Side-chain edits in a minibinder for an HTH CENPB-type domain

The target was the HTH CENPB-type domain-containing protein of Didymella exigua CBS 183.55.

Target sequence: MAPINNALTAIEALDPGEKLVYQEIANQHGVDRSTLARRHKGVQAPQEAKDSNQQKLTQQQEEELVKYIEELTARHIPPTREMIANFASAVAQEPVSESWVTRFINKYSIHLIS

Starting binder sequence: QNLSKEERKKKLEELSKEFFEMLEKLREDGYSEEIIEYAKQDYESFERFLKKNPKIDIDKAKKNFLFSFFQIIKKLNQ

Co-folded model of the target and the binder:
């Protein structure tokens, strides 16, 4: 198995609160620090943004929609999937797919009523 | 919808006027002040959302909001 994969596994094994020092882990596993950091940062970042056919809203637009949904939920009226789809479509000014809505809900752990 | 800044402002002002006229009609129909205050808070959240999304299709968002609003009002009145 490639040493880079061993280094990535060691990073995943760190306890909460432990300091991640790429240089130390890279030294321990005989890999290049910048390669390790690049690989680890890529693993942490969800890759939904790379699916250009499914990118309907900017990150800022998604965050503003989430904020509004959270305000509705705080008043004990969590939205339906249909309400989310319709608001997102209004923001994008085009329809959003069912798969987009599912990914959005999962990305932000949105509570639904339906 | 690529509204000018002035056109968007007018649509938001018209929406606000329409909503508060609707609240007065609910008050005249005997809805409690508690329900009226709830509806007002819900609208204030929606208005903030619209203002934070300058390119949003206001007409589509309004339709979606009003549908939800009437469902809520019916439940609260029962």
């Amino acid at each position: 198995m490639a040493p880079i994969n061993n280094a990535l596994t060691a990073i995943e094994a760190l306890d909460p609160g432990e300091k991640l020092v790429y240089q130390e882990i890279a030294n321990q596993h005989g890999v290049d620090r910048s390669t390790l950091a690049r690989r680890h940062k890529g693993v942490q970042a969800p890759q939904e943004a790379k699916d250009s056919n499914q990118q309907k809203l900017t990150q800022q637009q998604e965050e503003e929609l989430v904020k509004y949904i959270e305000e509705l939920t705080a008043r004990h009226i969590p939205p339906t999937r249909e309400m989310i789809a319709n608001f997102a479509s209004a923001v994008a000014q085009e329809p959003v797919s069912e798969s987009w809505v599912t990914r959005f809900i999962n990305k932000y752990s949105i509570h639904l009523i339906s | 919808q690529n509204l000018s800044k002035e056109e968007r402002k007018k649509k938001l002002e018209e929406l606000s006027k329409e909503f508060f006229e609707m609240l007065e009609k609910l008050r005249e129909d005997g809805y409690s002040e508690e329900i009226i205050e709830y509806a007002k808070q819900d609208y204030e959240s929606f208005e903030r959302f619209l203002k934070k999304n300058p390119k949003i299709d206001i007409d589509k968002a309004k339709k979606n909001f009003l549908f939800s609003f009437f469902q809520i009002i019916k439940k609260l009145n029962q």

All structures and binding changes described here were predicted by computer, and none was measured in the laboratory.

The first trial made the edit D42->W in the starting design, which served as the parent, or best design so far. D42, on the binder's second helix, formed a salt bridge with the target's R75. The W42 form was predicted to grip the target far less tightly and was dropped. It had no reliable bound structure, but tryptophan cannot pair with arginine's charge, and its bulk may also have been hard to accommodate.

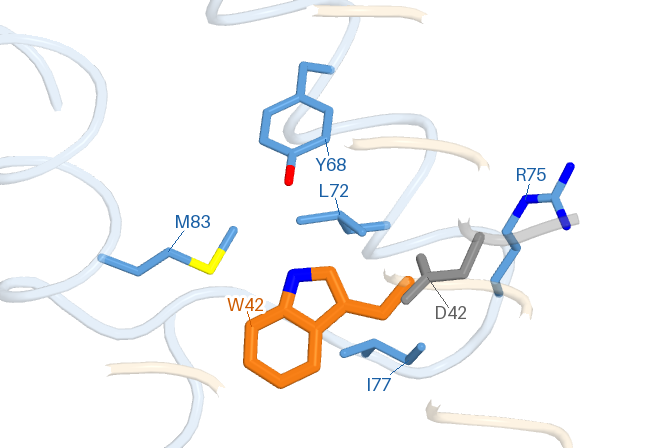
D42->W near the target's Y68, L72, R75, I77 and M83, with the old side chain gray, the new one orange and target residues blue. Each close-up shows one of several predicted models, with close polar atoms joined by dashes; a bond that most other predictions lack is treated as absent in the text.

The second trial combined Y38->L, R48->L and F49->L on the same helix. Y38 lay against the target's R75 and hydrogen-bonded to its backbone, R48 paired with the target's E71, and F49 nestled among the target's E64, L65, Y68, F87 and V91. Computed against the parent, the outcome was strongly negative for binding, and the edits were discarded. No dependable complex emerged. Leucine offers no hydroxyl, charge or aromatic face, so any of the substitutions could have been costly.

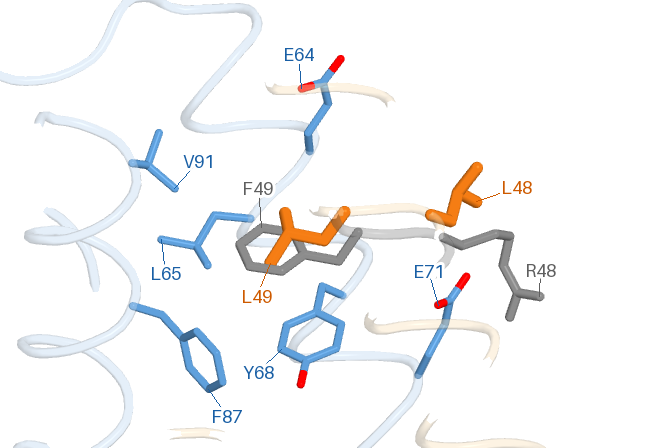
F49->L and R48->L with the target's E64, L65, Y68, E71, F87 and V91.

The third trial made Q1->N, S45->E and A61->R. The binder's Q1 had a backbone hydrogen bond with the target's Q93. S45, on the second helix, touched the target's Y68 and hydrogen-bonded to E71 and R75, while A61, on the third, met the target's F87. Relative to the parent, the edits greatly weakened the predicted association and were rejected. The binder's placement became uncertain. A glutamate beside the target's E71 might be repelled, and an arginine might crowd F87, but the effects were not separated.

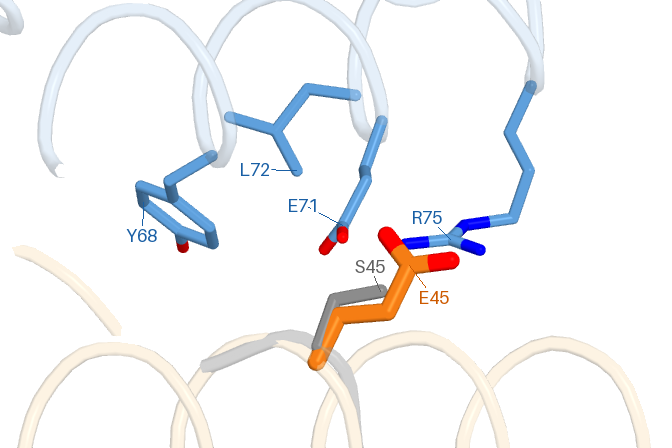
S45->E, laid onto the earlier design's pose, with the target's Y68, E71, L72 and R75.

The fourth trial joined Y38->L, S45->M and F49->V, at positions facing the target's R75, its E71 and the patch around its Y68 and F87, respectively. This form was predicted to hold the target far less tightly and was set aside. No trustworthy arrangement was found. The loss of two hydroxyls and the shrinking of a ring to a short branch were all plausible causes.

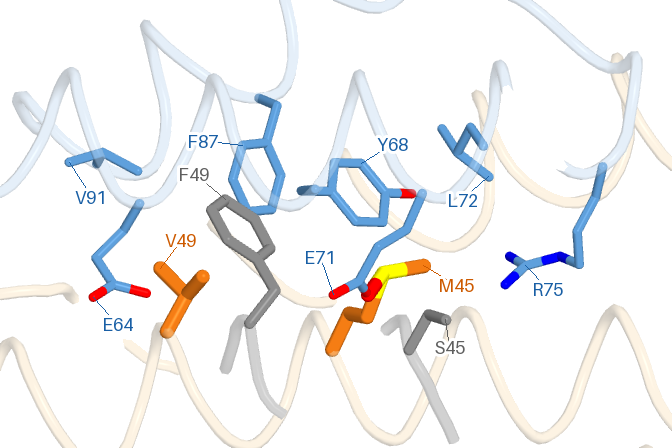
S45->M and F49->V with the target's E64, Y68, E71, R75, F87 and V91.

The fifth trial made N53->L in the loop after the binder's second helix, where asparagine only grazed the target's Q61, E64 and V91. Computed against the parent, the outcome was positive for binding, and this design became the new parent. Leucine settled against those same residues. It probably helped by covering the valine and the nonpolar stems of the glutamine and glutamate, since even polar residues offer carbon surface to a hydrophobic neighbor.

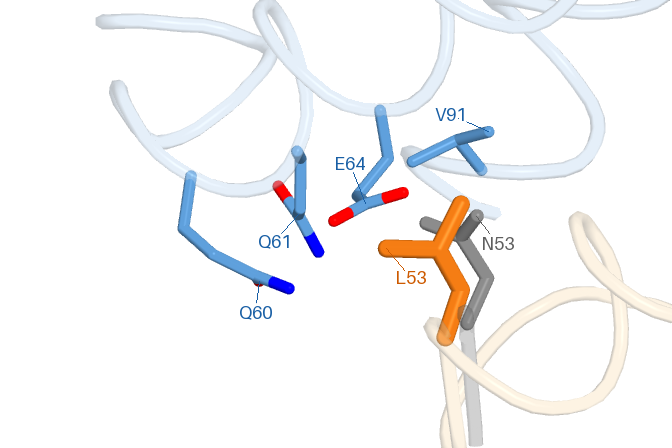
N53->L with the target's Q60, Q61, E64 and V91.

The sixth trial combined S45->E, F46->I and I56->K. Next to the hydrogen-bonding S45, the binder's F46 rested on the target's Y68 and F87, and I56, in the loop, covered the target's A90 and V91. Relative to the parent, the edits sharply weakened the modelled association and were not kept. The complex was too uncertain to interpret, although removing a ring and bringing new charges against acidic and nonpolar surfaces could each have contributed.

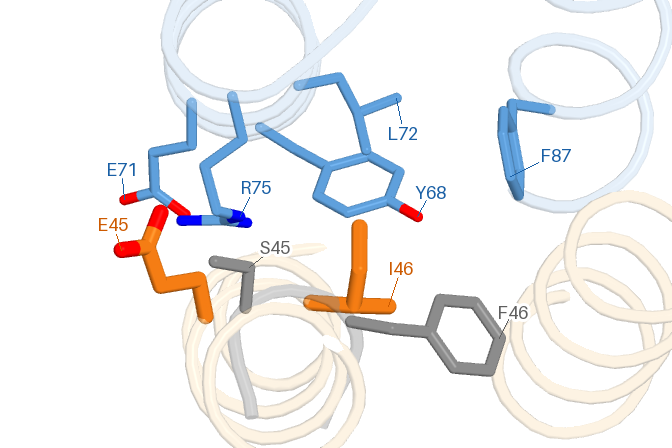
S45->E and F46->I, laid onto the earlier design's pose, with the target's Y68, E71, L72, R75 and F87.

The seventh trial made F65->M on the binder's third helix, where the ring had only marginal contact with the target's Y68 and F87. The M65 form was predicted to grip about as tightly, so the parent stayed. Methionine reached the target's F87, while the binder's F49 lost touch with it. The binder's Q41 replaced Y38 against the target's R75, and D42 met the target's L72. These gains and losses apparently balanced.

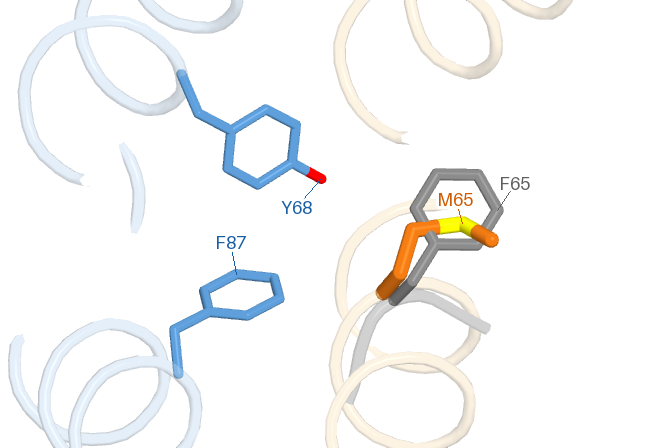
F65->M with the target's Y68 and F87.

The eighth trial made F46->K, replacing the binder ring that lay against the target's Y68 and F87. Computed against the parent, the outcome was heavily negative for binding, and the edit was dropped. No credible bound structure remained. A flexible, charged chain was presumably a poor substitute for a flat ring between aromatic neighbors.

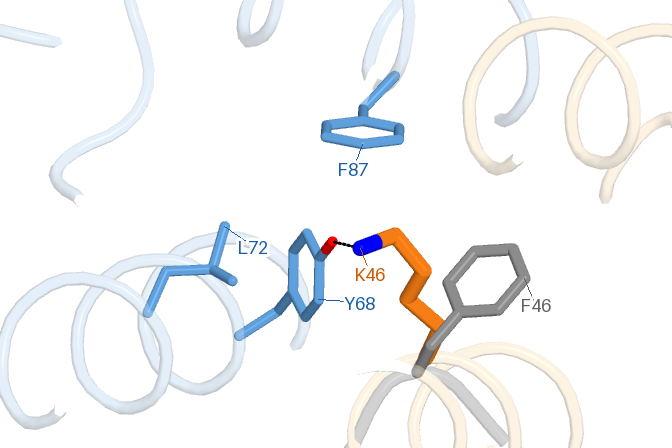
F46->K with the target's Y68, L72 and F87.

The ninth trial made Y38->N, F46->Y and K55->V. In this parent Y38 touched the target's R75 and H76, F46 met its Y68 and F87, and the loop residue K55 had a backbone hydrogen bond with its Q93. Relative to the parent, the edits greatly weakened the predicted association and were discarded. The binding geometry was unresolved. Asparagine may have been too short at 38, or a hydroxyl unwelcome at 46, but neither was tested alone.

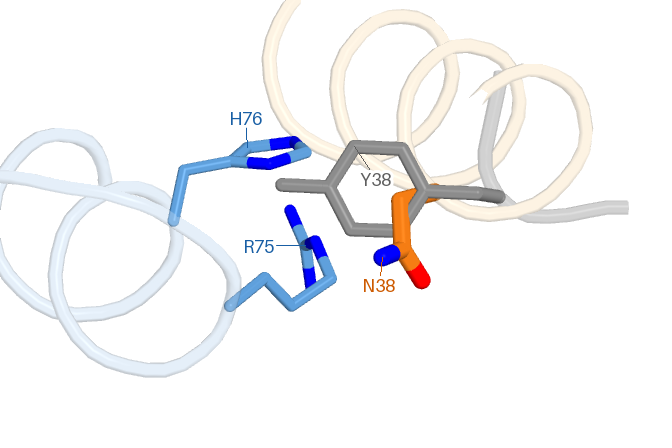
Y38->N with the target's R75 and H76.

The tenth trial combined F46->V, L53->N and I72->L. The binder's F46 faced the target's aromatic pair, L53 covered the target's Q61, E64 and V91, and I72, on the third helix, had no persistent contact. This form was predicted to grip far less tightly and was rejected. It could not be placed reliably. Restoring N53 undid the earlier gain, but the starting design had formed a modelled complex with that residue, so suspicion also fell on the small valine at 46.

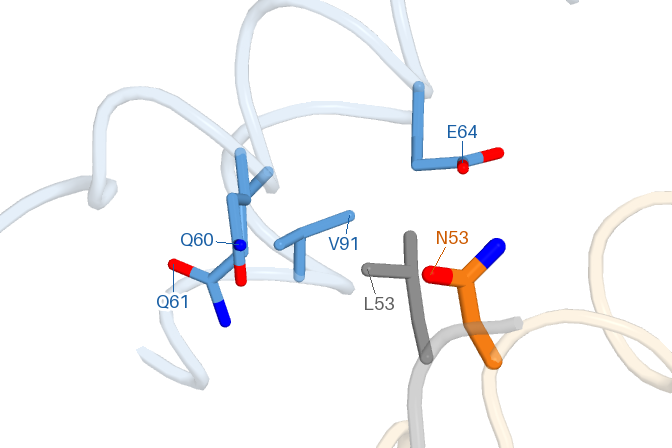
L53->N with the target's Q60, Q61, E64 and V91.

The eleventh trial made F49->D, K60->N and N64->I. F49 occupied the patch around the target's L65 and F87. On the binder's third helix, K60 lay along the target's S89 and A90, and N64 hydrogen-bonded to the target's N86 and the backbone of its M83. Computed against the parent, the outcome was strongly negative for binding, and the edits were abandoned. No well-defined complex was obtained. Aspartate would bury a charge near the target's acidic E64, and isoleucine cannot make asparagine's hydrogen bonds, so several causes were possible.

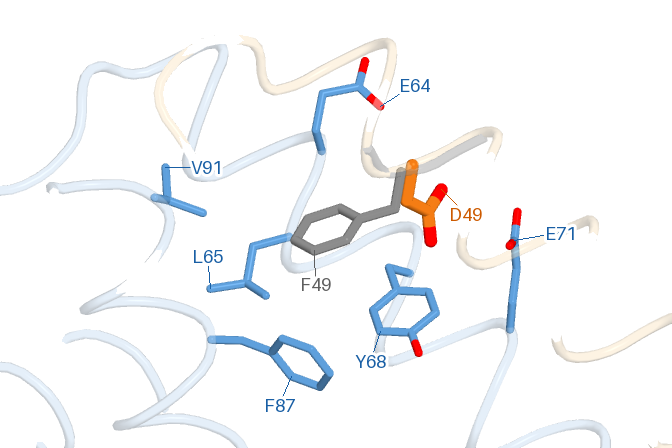
F49->D, laid onto the earlier design's pose, with the target's E64, L65, Y68, E71, F87 and V91.

The twelfth trial made F49->R alone, at the binder ring surrounded by the target's E64, L65, Y68, F87 and V91. Relative to the parent, the edit severely weakened the predicted association and was not kept. The bound arrangement was again uncertain. Despite the nearby glutamate, the site seemed to need a large nonpolar ring, which also fitted the poor results of the combinations carrying leucine, valine or aspartate there.

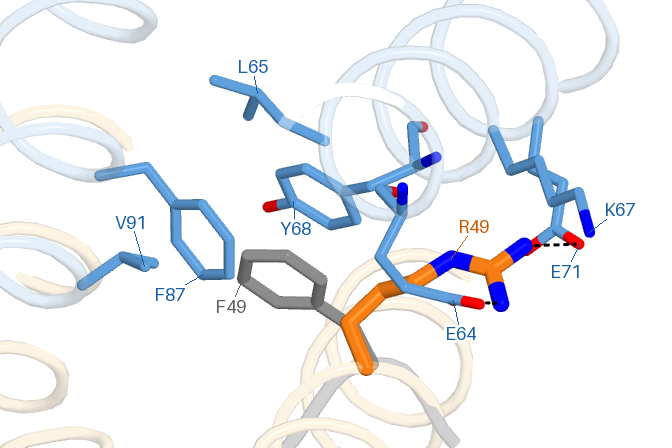
F49->R with the target's E64, L65, K67, Y68, E71, F87 and V91.

The thirteenth trial made F46->M, again at the binder position facing the target's Y68 and F87. The M46 form was predicted to grip far less tightly, and the parent stood. Methionine kept contact with the target's Y68, but neither it nor the binder's F49 touched F87. The shifts elsewhere matched those of the harmless F65->M, so the contacts explained the size of the loss only in part. Hydrophobicity alone was apparently insufficient, and phenylalanine's shape probably mattered.

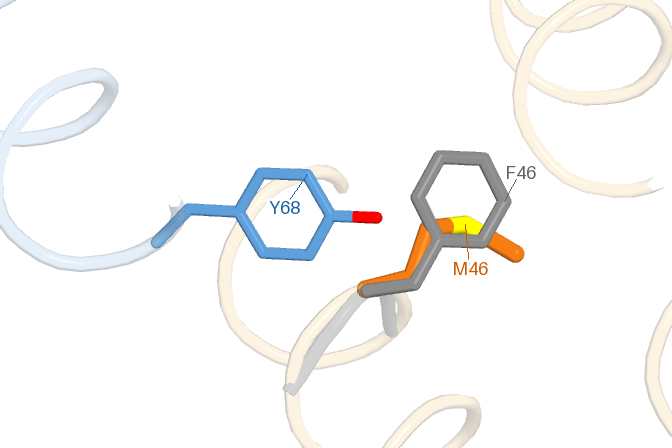
F46->M with the target's Y68, the old binder laid onto the new pose.

The fourteenth trial combined I35->T, S68->Y and Q71->F. The binder's I35, on the second helix, and Q71, on the third, had no lasting target contacts, while S68, also on the third, touched the target's M83. Computed against the parent, the outcome was positive for binding, and all three edits passed into a new parent. The binder's Y68 now lay against the target's L72, P79 and M83 and hydrogen-bonded to the backbone of I77. The binder's F71 met that isoleucine, while T35 stayed out of contact. Elsewhere the binder's D42 gained a hydrogen bond to the target's H76 and K5 reached the target's D15, although A61 left the target's F87. The rings probably helped by covering underused nonpolar surface, but no edit could be credited individually.

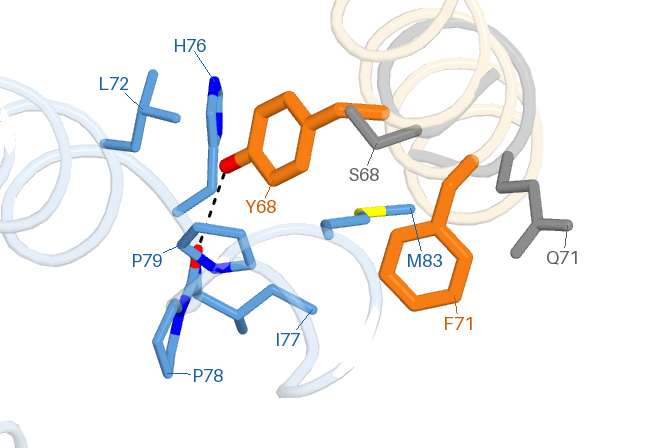
S68->Y and Q71->F with the target's L72, H76, I77, P78, P79 and M83, the old binder laid onto the new pose.

The fifteenth trial made S45->L, K55->N and K60->A. The binder's S45 hydrogen-bonded to the target's E71 and R75, K55 had its backbone bond with Q93, and K60 lay along S89 and A90. Relative to the parent, the edits weakened the predicted association and were dropped. L45 touched the target's Y68 and E71 without hydrogen bonding, N55 kept the backbone bond, and A60 reached only A90. The binder's K5 also lost its hold on the target's D15 and E18. The missing polar contacts were a likely cause.

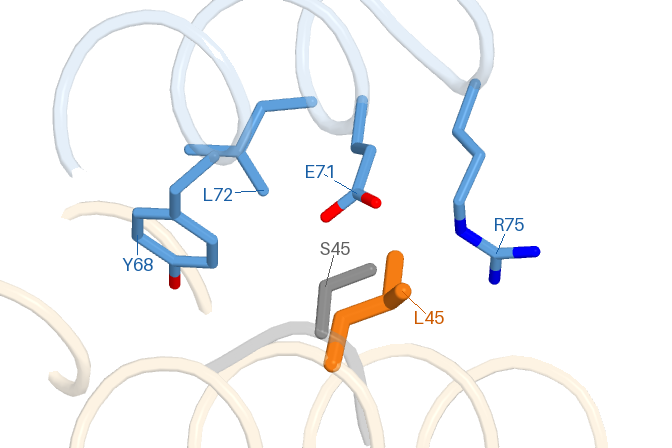
S45->L with the target's Y68, E71, L72 and R75.

The sixteenth trial made I56->L in the binder's loop, over the target's A90 and V91. The L56 form was predicted to grip about as tightly and did not replace the parent. Leucine covered the same residues, suggesting that either isomer suited this nonpolar spot. The binder's K52 and P54 lost contacts around the target's N6 and T9 at no evident cost.

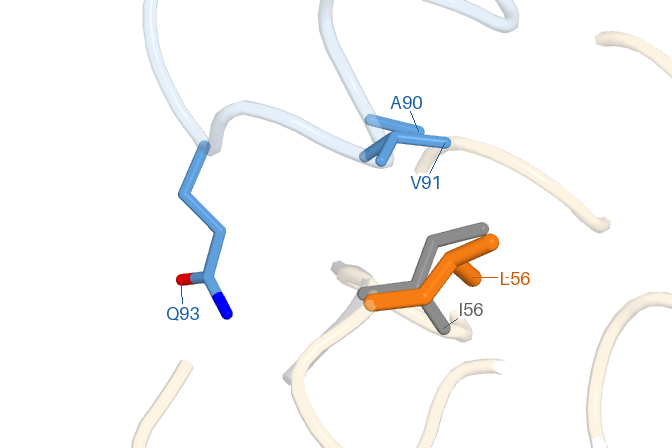
I56->L with the target's A90, V91 and Q93.

The seventeenth trial combined Q1->N, E21->A and E24->A. The binder's Q1 had its backbone hydrogen bond with the target's Q93, and the glutamates, on the first helix, made no regular contact. Computed against the parent, the outcome was essentially flat for binding, and the parent was retained. N1 kept the bond and the alanines stayed clear of the target, as might be expected when the replaced side chains contribute little to the interface.

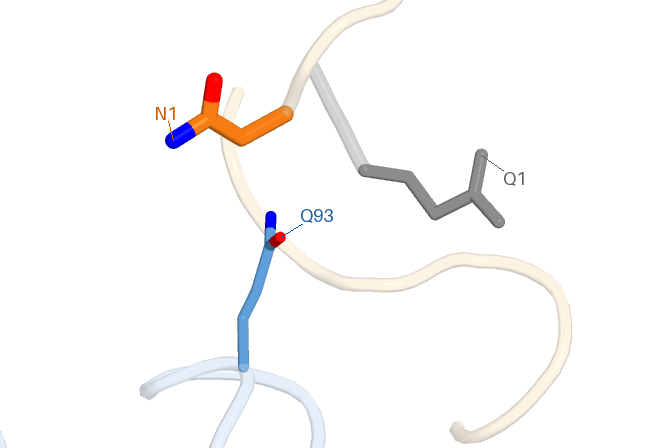
Q1->N with the target's Q93.

The eighteenth trial made S45->L alone, at the binder serine that touched the target's Y68 and bonded to its E71 and R75. Relative to the parent, the edit weakened the modelled association and was rejected. Leucine leaned on E71 and R75 but could bond to neither, and the binder's Y38 gained hydrogen bonding to R75 without making up the loss. This edit could therefore account for the decline in the fifteenth trial. A small hydroxyl seemed to suit the site, consistent with the losses in combinations carrying the longer glutamate or methionine.

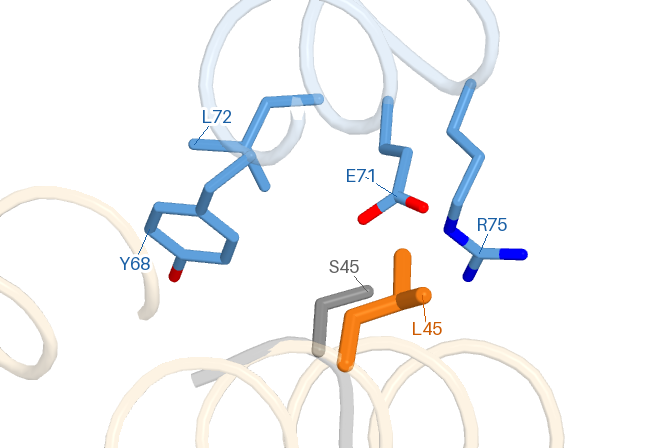
S45->L on its own, with the target's Y68, E71, L72 and R75.

The nineteenth trial made Q1->N, K60->L and Y68->L. The binder's Q1 bonded to the target's Q93, K60 lay along S89 and A90, and the binder's Y68 spanned the target's L72, P79 and M83 while bonding to the backbone of I77. This form was predicted to grip less tightly and was discarded. N1 and L60 preserved their predecessors' contacts, whereas L68 lost both P79 and the hydrogen bond. The tyrosine's removal was thus the likeliest cause, although it was not isolated.

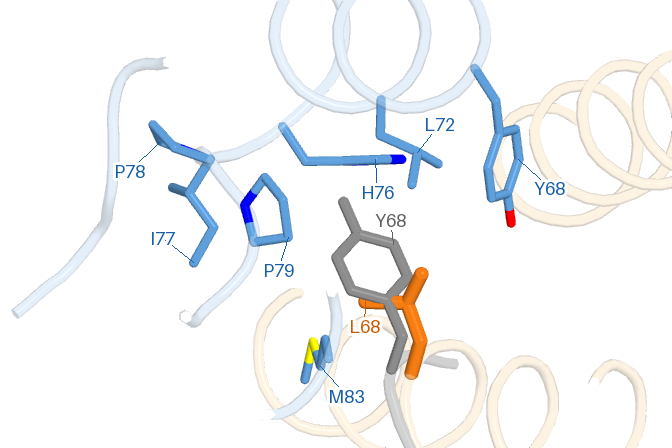
Y68->L with the target's L72, H76, I77, P78, P79 and M83.

The best design overall came from the fourteenth trial and carried I35->T, N53->L, S68->Y and Q71->F. It was predicted to bind far better than the starting design, with a confidently modelled interface.

Final binder sequence: QNLSKEERKKKLEELSKEFFEMLEKLREDGYSEETIEYAKQDYESFERFLKKLPKIDIDKAKKNFLFYFFFIIKKLNQ

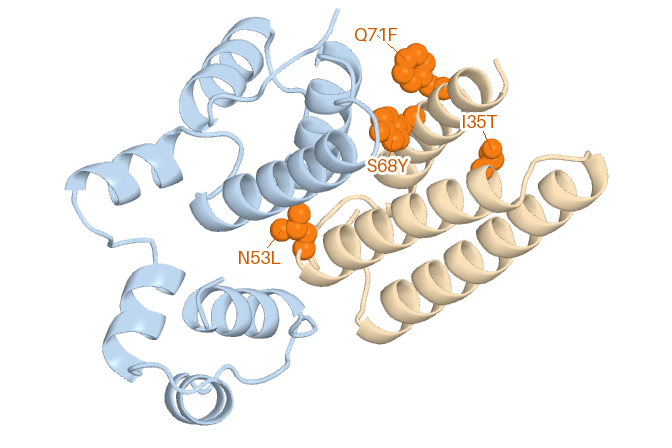
The whole final complex, with the target pale blue, the binder pale orange and the side chains that differ from the start as orange spheres.

For this target, the predictions favored a nonpolar center with well-matched polar groups beside it. The center called for phenylalanine at binder positions 46 and 49, against the target's Y68 and the patch formed by its L65, F87 and V91. Next to it, they favored aspartate at binder position 42 to pair with the target's R75, and a small serine at 45 to bond with both E71 and R75. The binder's Y38, R48 and N64 also made specific contacts, but were changed only in combinations, so the case for each was weaker.

At the margins, the predictions favored more hydrophobic coverage: leucine at binder position 53, isoleucine or leucine at 56, and, as a pair, tyrosine at 68 and phenylalanine at 71 against the target surface around I77 and P79. Binder positions 1, 21, 24 and 65 tolerated the alternatives tried together or singly, without gain. The changes to avoid, on these predictions, were charged or nonaromatic replacements for the central phenylalanines, and bulky hydrophobic residues in place of the polar partners of the target's E71 and R75.